Nanobody substitutions against a Porticoccaceae shikimate kinase

The target is shikimate kinase from Porticoccaceae bacterium.

Target sequence: MDEDLDNIEAKKDSIVLIGMPGAGKTTIAPLLAEKLGWSLIDTDDNIETAACKSCQEIVDQYGYLYFRNLEEKELISINLENHVIATGGSAVYSIAGMSHLKSRSMVIFMQISFEDLLHRKLDMKNRGIASKTGQTFHETYLERQPLYHKYADCTVDCSGKSRDQVLNEILDLIES

Starting nanobody, numbered sequentially along the chain: EVQLVESGGGLVQAGGSLRLSCVASGIIIRGRLMAWYRQPPGNERDWVATIQGSSSAYADSVKGRFTVSRDNAKNTLYLQMNSLEPEDTATYYCWDEPLNIWGQGTLVTVSS

Structure prediction before any mutation:
Amino acid sequence: MDEDLDNIEAKKDSIVLIGMPGAGKTTIAPLLAEKLGWSLIDTDDNIETAACKSCQEIVDQYGYLYFRNLEEKELISINLENHVIATGGSAVYSIAGMSHLKSRSMVIFMQISFEDLLHRKLDMKNRGIASKTGQTFHETYLERQPLYHKYADCTVDCSGKSRDQVLNEILDLIES
Amino acid sequence: EVQLVESGGGLVQAGGSLRLSCVASGIIIRGRLMAWYRQPPGNERDWVATIQGSSSAYADSVKGRFTVSRDNAKNTLYLQMNSLEPEDTATYYCWDEPLNIWGQGTLVTVSS
């Protein structure tokens, strides 16, 4: 069966969460890793540690393309065995990074409506977003949705749901 | 059921213009996140433009030349394509993000 050559088990050796900043990746990823007994990677944390700078500082000093280059290097280097991986919102701009992740991971898009995301963004205030110069937040959101859908193996709609509802839906997807 | 039907494709000379239409039935498109994609011959389907409400975003290759818009009264999504280049030759598809549905596509051929 040629469909079995895609090997769902190999893709389930790791879980990758993609989606906008504020979709809940950093809240869900630790809970998911705990439930699975897996290790946690946050790619933005790793980038910040290596650079000794926040993501916002990197983007402000060097620009969004420089940040994406650092992000691509991080994504390609990730160990894909028994990890839950929370990615930055701009990870999907890296073809090479996403190709590496998809080779052995189930990629889950944590989808959220712009309205819910805007409410969360107002609460988070001044979070760094690696977006193009002069692009509004809504324009960034619209640009990224096609990219998230391109790379996702599965989508979870997080709009209007509690943390526990989202976690349980993800666990159900992993077990199917 | 829900359908998206694209039209307006055809043969046009480089530098010319075309307007594509995507007529939706079975859903009301007002406020929905929708997009245009294109598939060049022998290549993968590429994103072109996305619209929601009064905001839109474009692929770098079409910025300044293409405009996505919506007529809520006609339940129709448009793609205005100006300054067409041979590299714009593709089958163009309309996409509805909430339902993840596609139209059947309309072919655009740009000749020099």
């Amino acid at each position: 069966m040629d469909e079995d050559l895609d090997n769902i088990e190999a893709k389930k050796d790791s879980i990758v969460l993609i989606g906008m900043p504020g979709a809940g990746k950093t809240t869900i990823a630790p809970l998911l890793a705990e439930k699975l007994g897996w290790s946690l990677i946050d790619t933005d944390d790793n980038i910040e540690t290596a650079a000794c700078k926040s993501c916002q500082e990197i983007v402000d000093q060097y620009g969004y393309l420089y940040f994406r280059n650092l992000e691509e290097k991080e994504l390609i280097s990730i160990n894909l065995e028994n990890h839950v991986i929370a990615t930055g919102g701009s990870a999907v701009y890296s073809i090479a990074g996403m190709s590496h992740l998809k080779s052995r991971s189930m990629v889950i898009f944590m989808q959220i409506s712009f309205e819910d995301l805007l409410h969360r963004k107002l609460d988070m205030k001044n979070r760094g977003i690696a977006s193009k110069t002069g692009q509004t937040f809504h324009e960034t959101y619209l640009e990224r949705q096609p990219l998230y859908h391109k790379y996702a193996d599965c989508t979870v709609d997080c709009s209007g749901k509690s943390r526990d509802q989202v976690l349980n839906e993800i666990l159900d997807l992993i077990e199917s | 059921e829900v359908q998206l039907v694209e039209s307006g494709g055809g043969l046009v000379q480089a530098g010319g213009s075309l307007r594509l239409s995507c007529v939706a039935s079975g859903i009301i498109i007002r406020g929905r996140l929708m997009a245009w994609y294109r598939q060049p011959p022998g290549n993968e389907r590429d994103w072109v433009a996305t619209i929601q409400g009064s905001s839109s975003a474009y692929a770098d290759s079409v910025k300044g030349r293409f405009t996505v818009s919506r007529d809520n009264a006609k339940n129709t999504l448009y793609l205005q394509m100006n300054s067409l280049e041979p590299e714009d030759t593709a089958t163009y598809y309309c996409w509805d993000e909430p339902l993840n549905i596609w139209g059947q596509g309309t072919l655009v051929t740009v000749s020099s």

Every structure and binding effect described here was computed, and none was measured.

The first variant made the substitution I51Y in the binder's CDR2, where the isoleucine only grazed target L142. It scored level with the starting design, which remained the working design. Y51 formed no lasting contact, suggesting that this side chain contributed little to the interface.

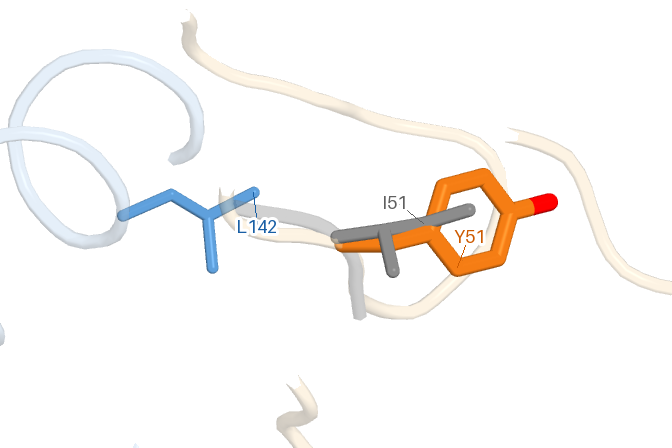
I51Y near target L142, with the old side chain in gray, the new one in orange and target residues in blue. Here and below, any dashes link polar atoms that lie close in one sampled model; the text counts only contacts that most of the models share.

Y58D replaced a CDR2 tyrosine that brushed target E143. The prediction was essentially unchanged, and the tyrosine stayed. D58 did not engage the target, so its negative charge was probably too remote to matter.

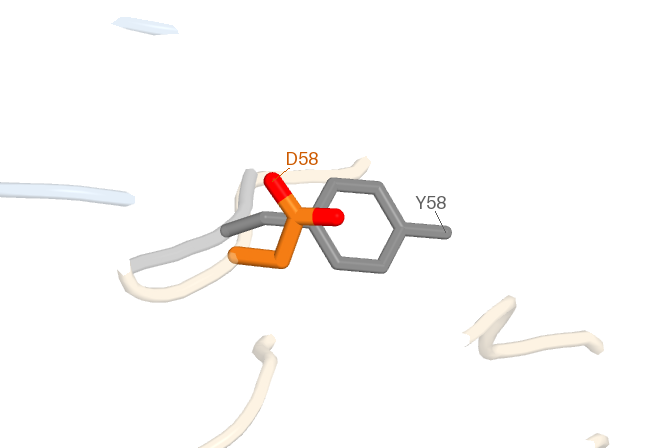
Y58D, with no target residue close enough to draw.

The next variant combined I28K and R30S in CDR1 with E97Q in CDR3. Of the old residues, only E97 engaged the target, hydrogen bonding to Q111 and H149 and resting against the latter. The modelled interface improved, and all three substitutions entered the working design. K28 and S30 stayed clear of the target, while Q97 lay against Q111 without the former hydrogen bonds. These contacts did not explain the gain, and no single substitution could be credited.

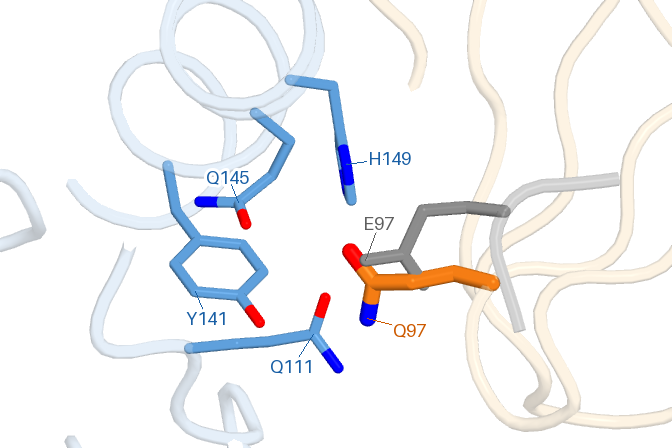
E97Q among target Q111, Y141, Q145 and H149.

T50N, Q52M and S55R were made together in CDR2. T50 and Q52 had leaned on target L142, and both Q52 and S55 had touched and hydrogen bonded to target H138. The variant scored far below the working design and was dropped. The nanobody took a different pose, with N50 out of contact, M52 against target M106 and C154, and R55 hydrogen bonded to the backbone of I174 and S176. Losing both bonds to H138 may have released the original site, though the substitutions were not separated.

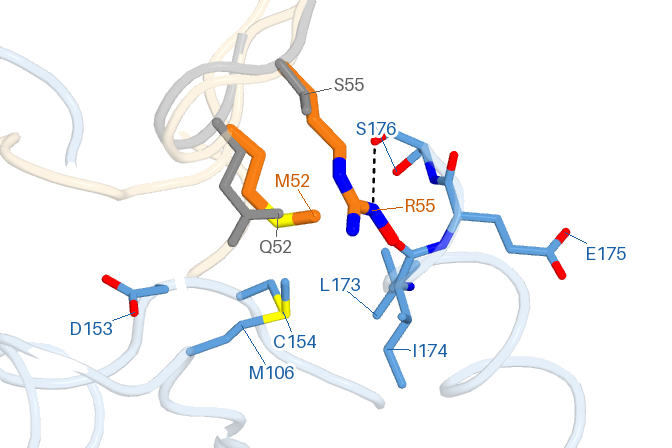
Q52M and S55R near target M106, C154, I174 and S176, with the old binder laid onto the new pose.

Q52W alone put an indole in place of the glutamine that spanned target H138 and L142. Predicted binding was much weaker, so Q52 remained. The model could not place this nanobody reliably. Tryptophan was probably too bulky and rigid to reproduce the glutamine's hydrogen bond.

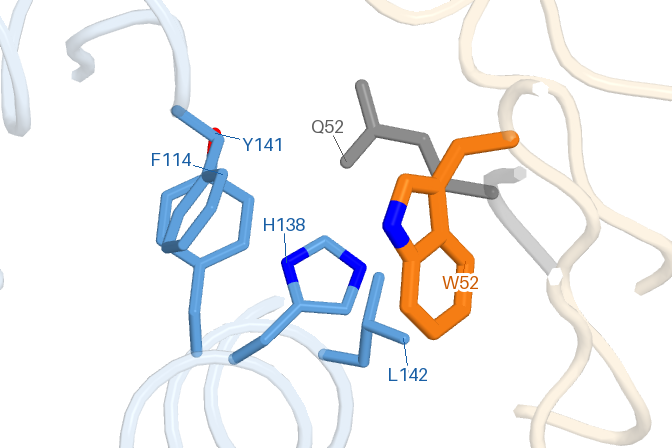
Q52W beside target F114, H138, Y141 and L142.

S55Y enlarged the binder's other hydrogen-bonding partner for target H138. This variant came out far behind in the prediction and was set aside. Y55 touched H138 without bonding to it, and binder Q52 no longer rested on that histidine, although framework W47 gained contact with target E143. The ring likely carried the hydroxyl too far out and disturbed its neighbor.

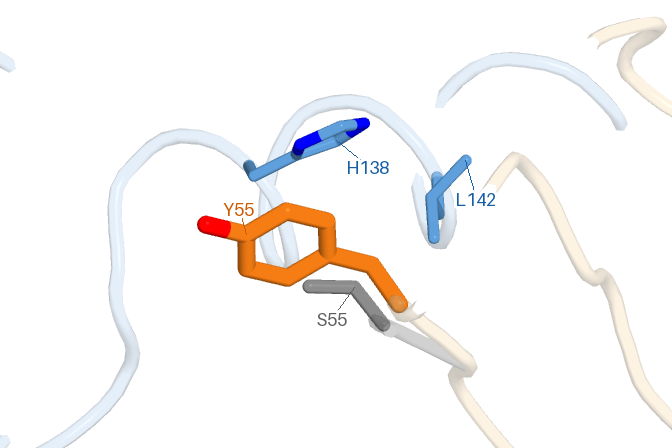
S55Y next to target H138 and L142.

Q97F exchanged the CDR3 glutamine lying against target Q111 for an aromatic ring. The modelled interface deteriorated, and the glutamine was kept. F97 reached target F109, Q111 and Q145, while binder N100 gained a hydrogen bond to H149 and W47 met E143. The added contact did not pay, perhaps because a nonpolar ring suited these largely polar surroundings poorly.

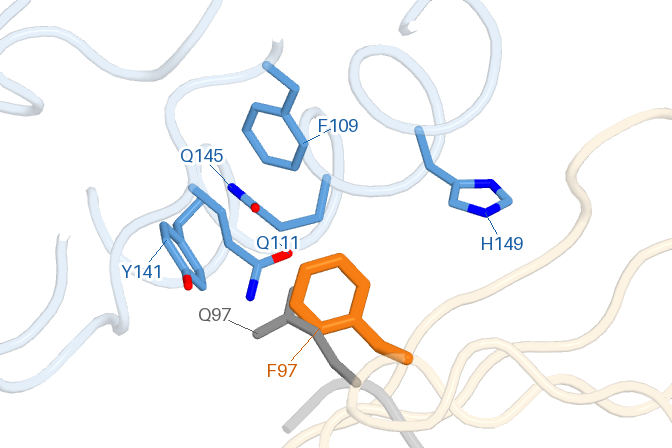
Q97F among target F109, Q111, Q145 and H149.

Q97K placed a positive charge at the same contact with target Q111. It was predicted to destabilize the complex severely and was not adopted. No dependable pose emerged, leaving the cause uncertain. Unlike glutamine or glutamate, lysine cannot accept a hydrogen bond with its side chain, which may have mattered near Q111 and H149.

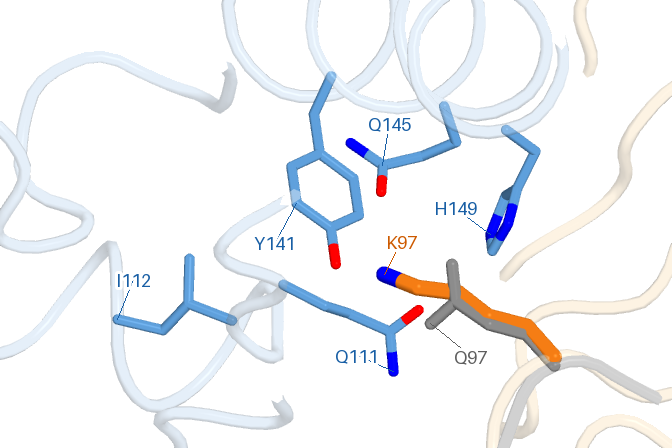
Q97K near target Q111, Y141, Q145 and H149, with the variant laid onto the earlier design's pose.

A57S added a hydroxyl to the CDR2 alanine that sat against target L142 and E143. The variant scored below the working design, so alanine stayed. S57 touched the same residues and gained no hydrogen bond to them, suggesting that a polar group had been partly buried without compensation.

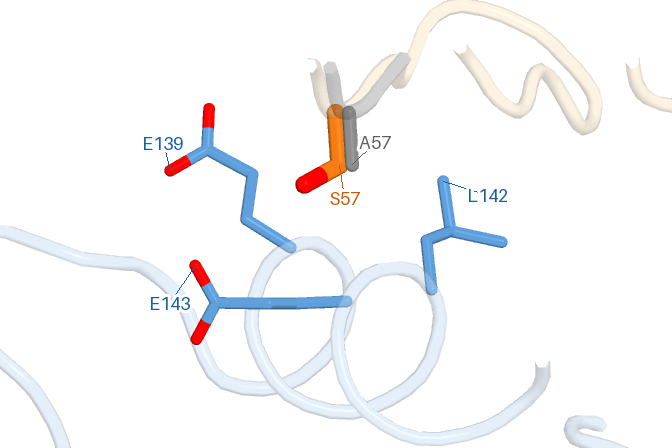
A57S beside target E139, L142 and E143.

S55T, Q97G and L99K were then combined. S55 had bonded to target H138, Q97 had rested on Q111, and L99 in CDR3 had no regular partner. The combination was predicted to bind more weakly and was discarded. T55 kept the hydrogen bond and also reached target E139 and L142, whereas G97 hardly met Q111 and K99 remained free. Removing the side chain at 97 was a plausible cost, but was not isolated.

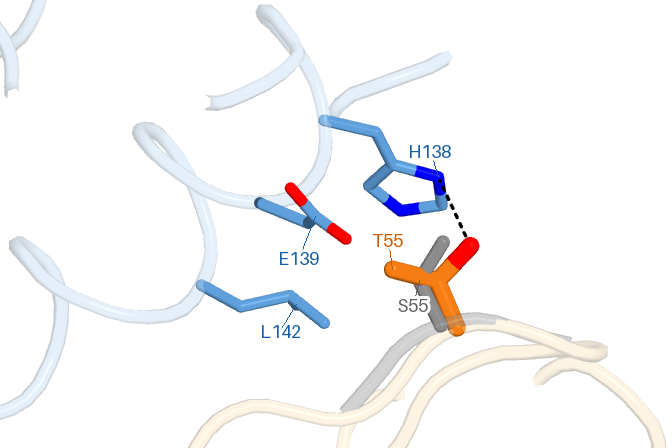
S55T with target H138, E139 and L142.

S55N offered target H138 an amide in place of the serine hydroxyl. It came out behind in the prediction, and S55 remained. N55 preserved the hydrogen bond and binder W102 gained contact with target H149, but Q52 lost its close fit against H138, as it had with S55Y. A side chain extending beyond serine's length may have crowded the glutamine.

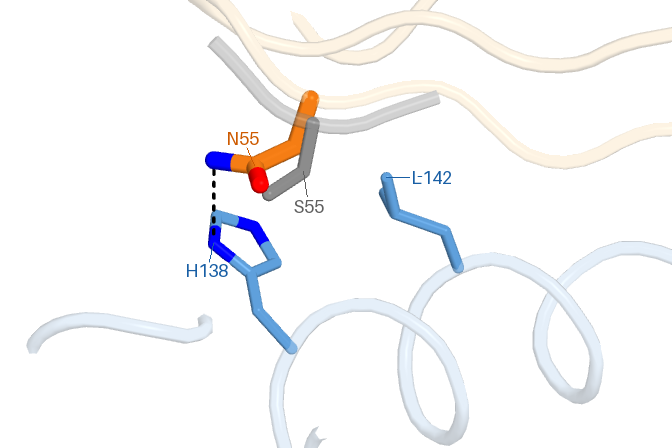
N55 replacing S55 near target H138 and L142.

A57G removed the methyl group facing target L142 and E143. The modelled interface deteriorated sharply, and the variant was dropped. It yielded no trustworthy pose. Glycine would both give up nonpolar contact and loosen the backbone, and together with A57S this suggested a need for a small hydrophobic side chain.

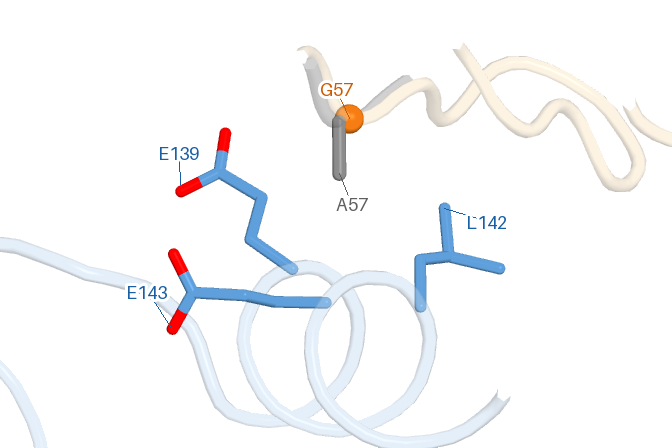
A57G near target E139, L142 and E143.

T50N was next made alone, replacing the threonine that leaned on target L142. It scored above the working design and was carried forward. N50 still touched L142 and added a hydrogen bond to its backbone, while binder A57 lost contact with E143. The amide probably reached a main-chain group that the shorter threonine could not. The earlier setback with Q52M and S55R had thus concealed a useful substitution.

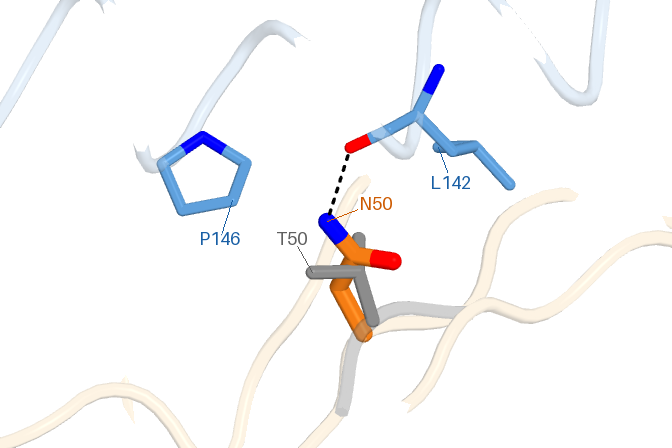
T50N beside target L142 and P146.

L33Y, A57W and Q97Y introduced aromatics into all three CDRs. L33 had lain against target Y141 and L142, A57 against L142, and Q97 against Q111. The variant fell far behind in the prediction, and none of its substitutions was kept. The model found no convincing placement. Crowding around L142 was a possible cause, but blame could not be assigned to one position.

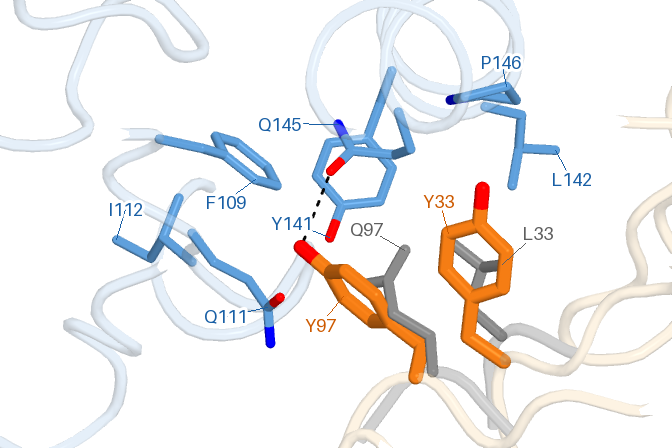
Q97Y and L33Y near target F109, Q111, Y141, L142 and Q145.

Q97F was tried again with N50 now present, once more replacing the glutamine against target Q111. This time it was predicted to bind much more weakly, and Q97 stayed. F97 touched target Q111 and Q145 but not F109, consistent with a nonpolar ring sitting unfavorably between amides.

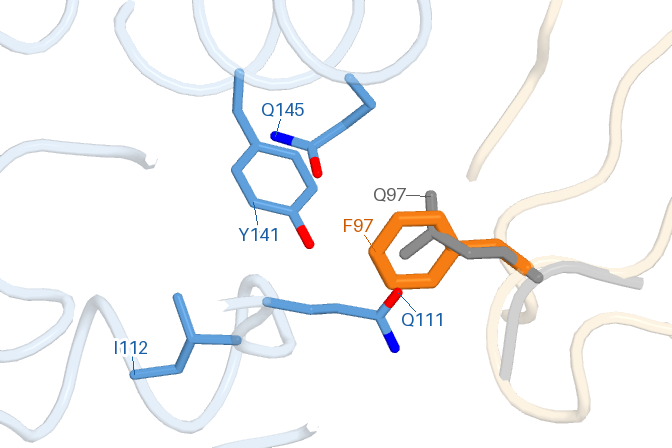
Q97F with target Q111, I112, Y141 and Q145.

S55T on its own added a methyl group to the serine bonded to target H138. It was predicted to stabilize the complex and joined the working design. T55 retained the hydrogen bond and extended its contact to target E139 and L142. Unlike asparagine or tyrosine, threonine keeps a hydroxyl at serine's reach, so it probably added packing without disturbing the bond. The earlier loss with Q97G and L99K therefore likely came from those partners, although that variant also lacked N50.

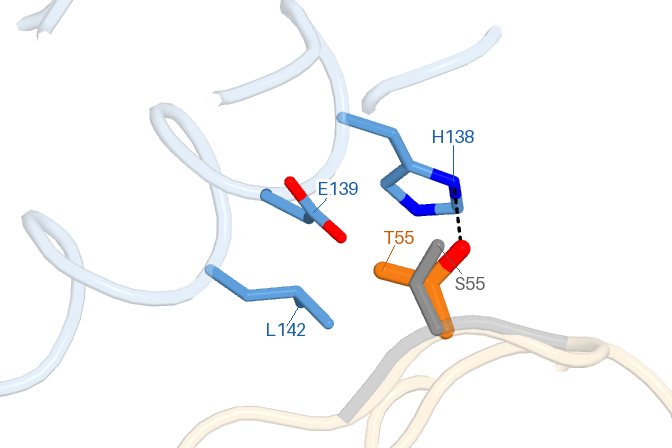
S55T against target H138, E139 and L142.

Q97E restored the starting glutamate where the glutamine now lay against target Q111 and hydrogen bonded to H149. The prediction hardly moved, and Q97 was retained. E97 bonded to Q111 instead, apparently trading one polar interaction for a comparable one. This left it doubtful that E97Q had driven the gain seen with I28K and R30S.

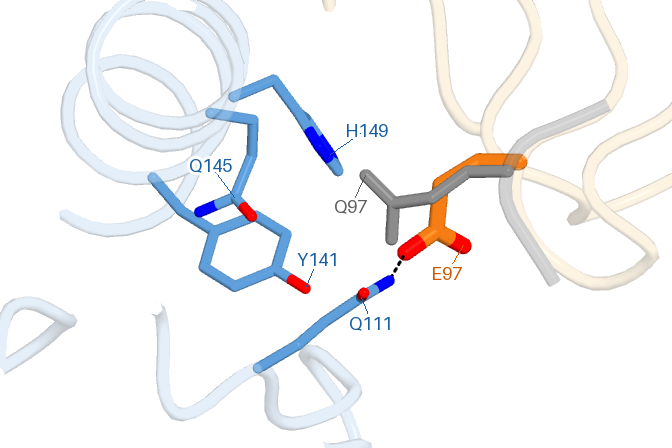
Q97E among target Q111, Y141, Q145 and H149.

The best design overall carried I28K, R30S, T50N, S55T and E97Q. It scored far above the starting nanobody, and its interface was modelled with confidence.

Final sequence: EVQLVESGGGLVQAGGSLRLSCVASGIKISGRLMAWYRQPPGNERDWVANIQGSTSAYADSVKGRFTVSRDNAKNTLYLQMNSLEPEDTATYYCWDQPLNIWGQGTLVTVSS

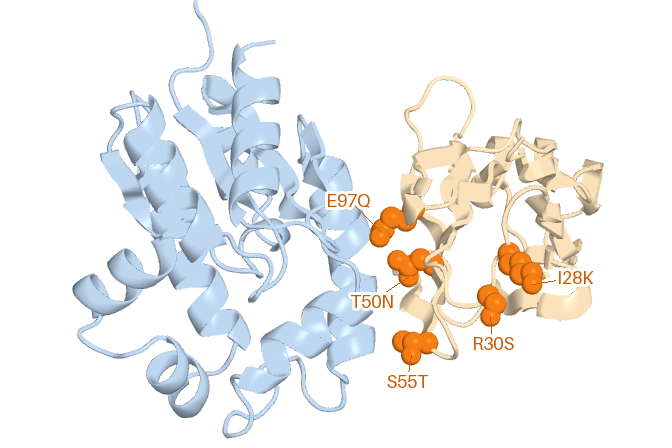
The final complex, with the target in pale blue, the binder in pale orange and the side chains that differ from the start as orange spheres.

The predictions favored a close fit to the target's helical surface from H138 to H149, centered on L142. Binder L33 and A57 supplied nonpolar contact with that leucine, and alanine outperformed both serine and glycine at 57. Asparagine at 50 added a bond to the L142 backbone. Target H138 was best served by glutamine at 52 and a short hydroxyl side chain at 55, preferably threonine. Binder W47 and W95 covered target P146 and H149, though neither was varied. Position 97, facing target Q111 and H149, favored glutamine or glutamate about equally.

The predictions argued against aromatics at binder positions 52, 55 and 97, asparagine at 55 and lysine at 97, while the substitutions tried at 51 and 58 made little difference. Small changes that kept or added a hydrogen bond at the existing site were the ones that helped when made alone, and extra bulk without such a bond was not rewarded.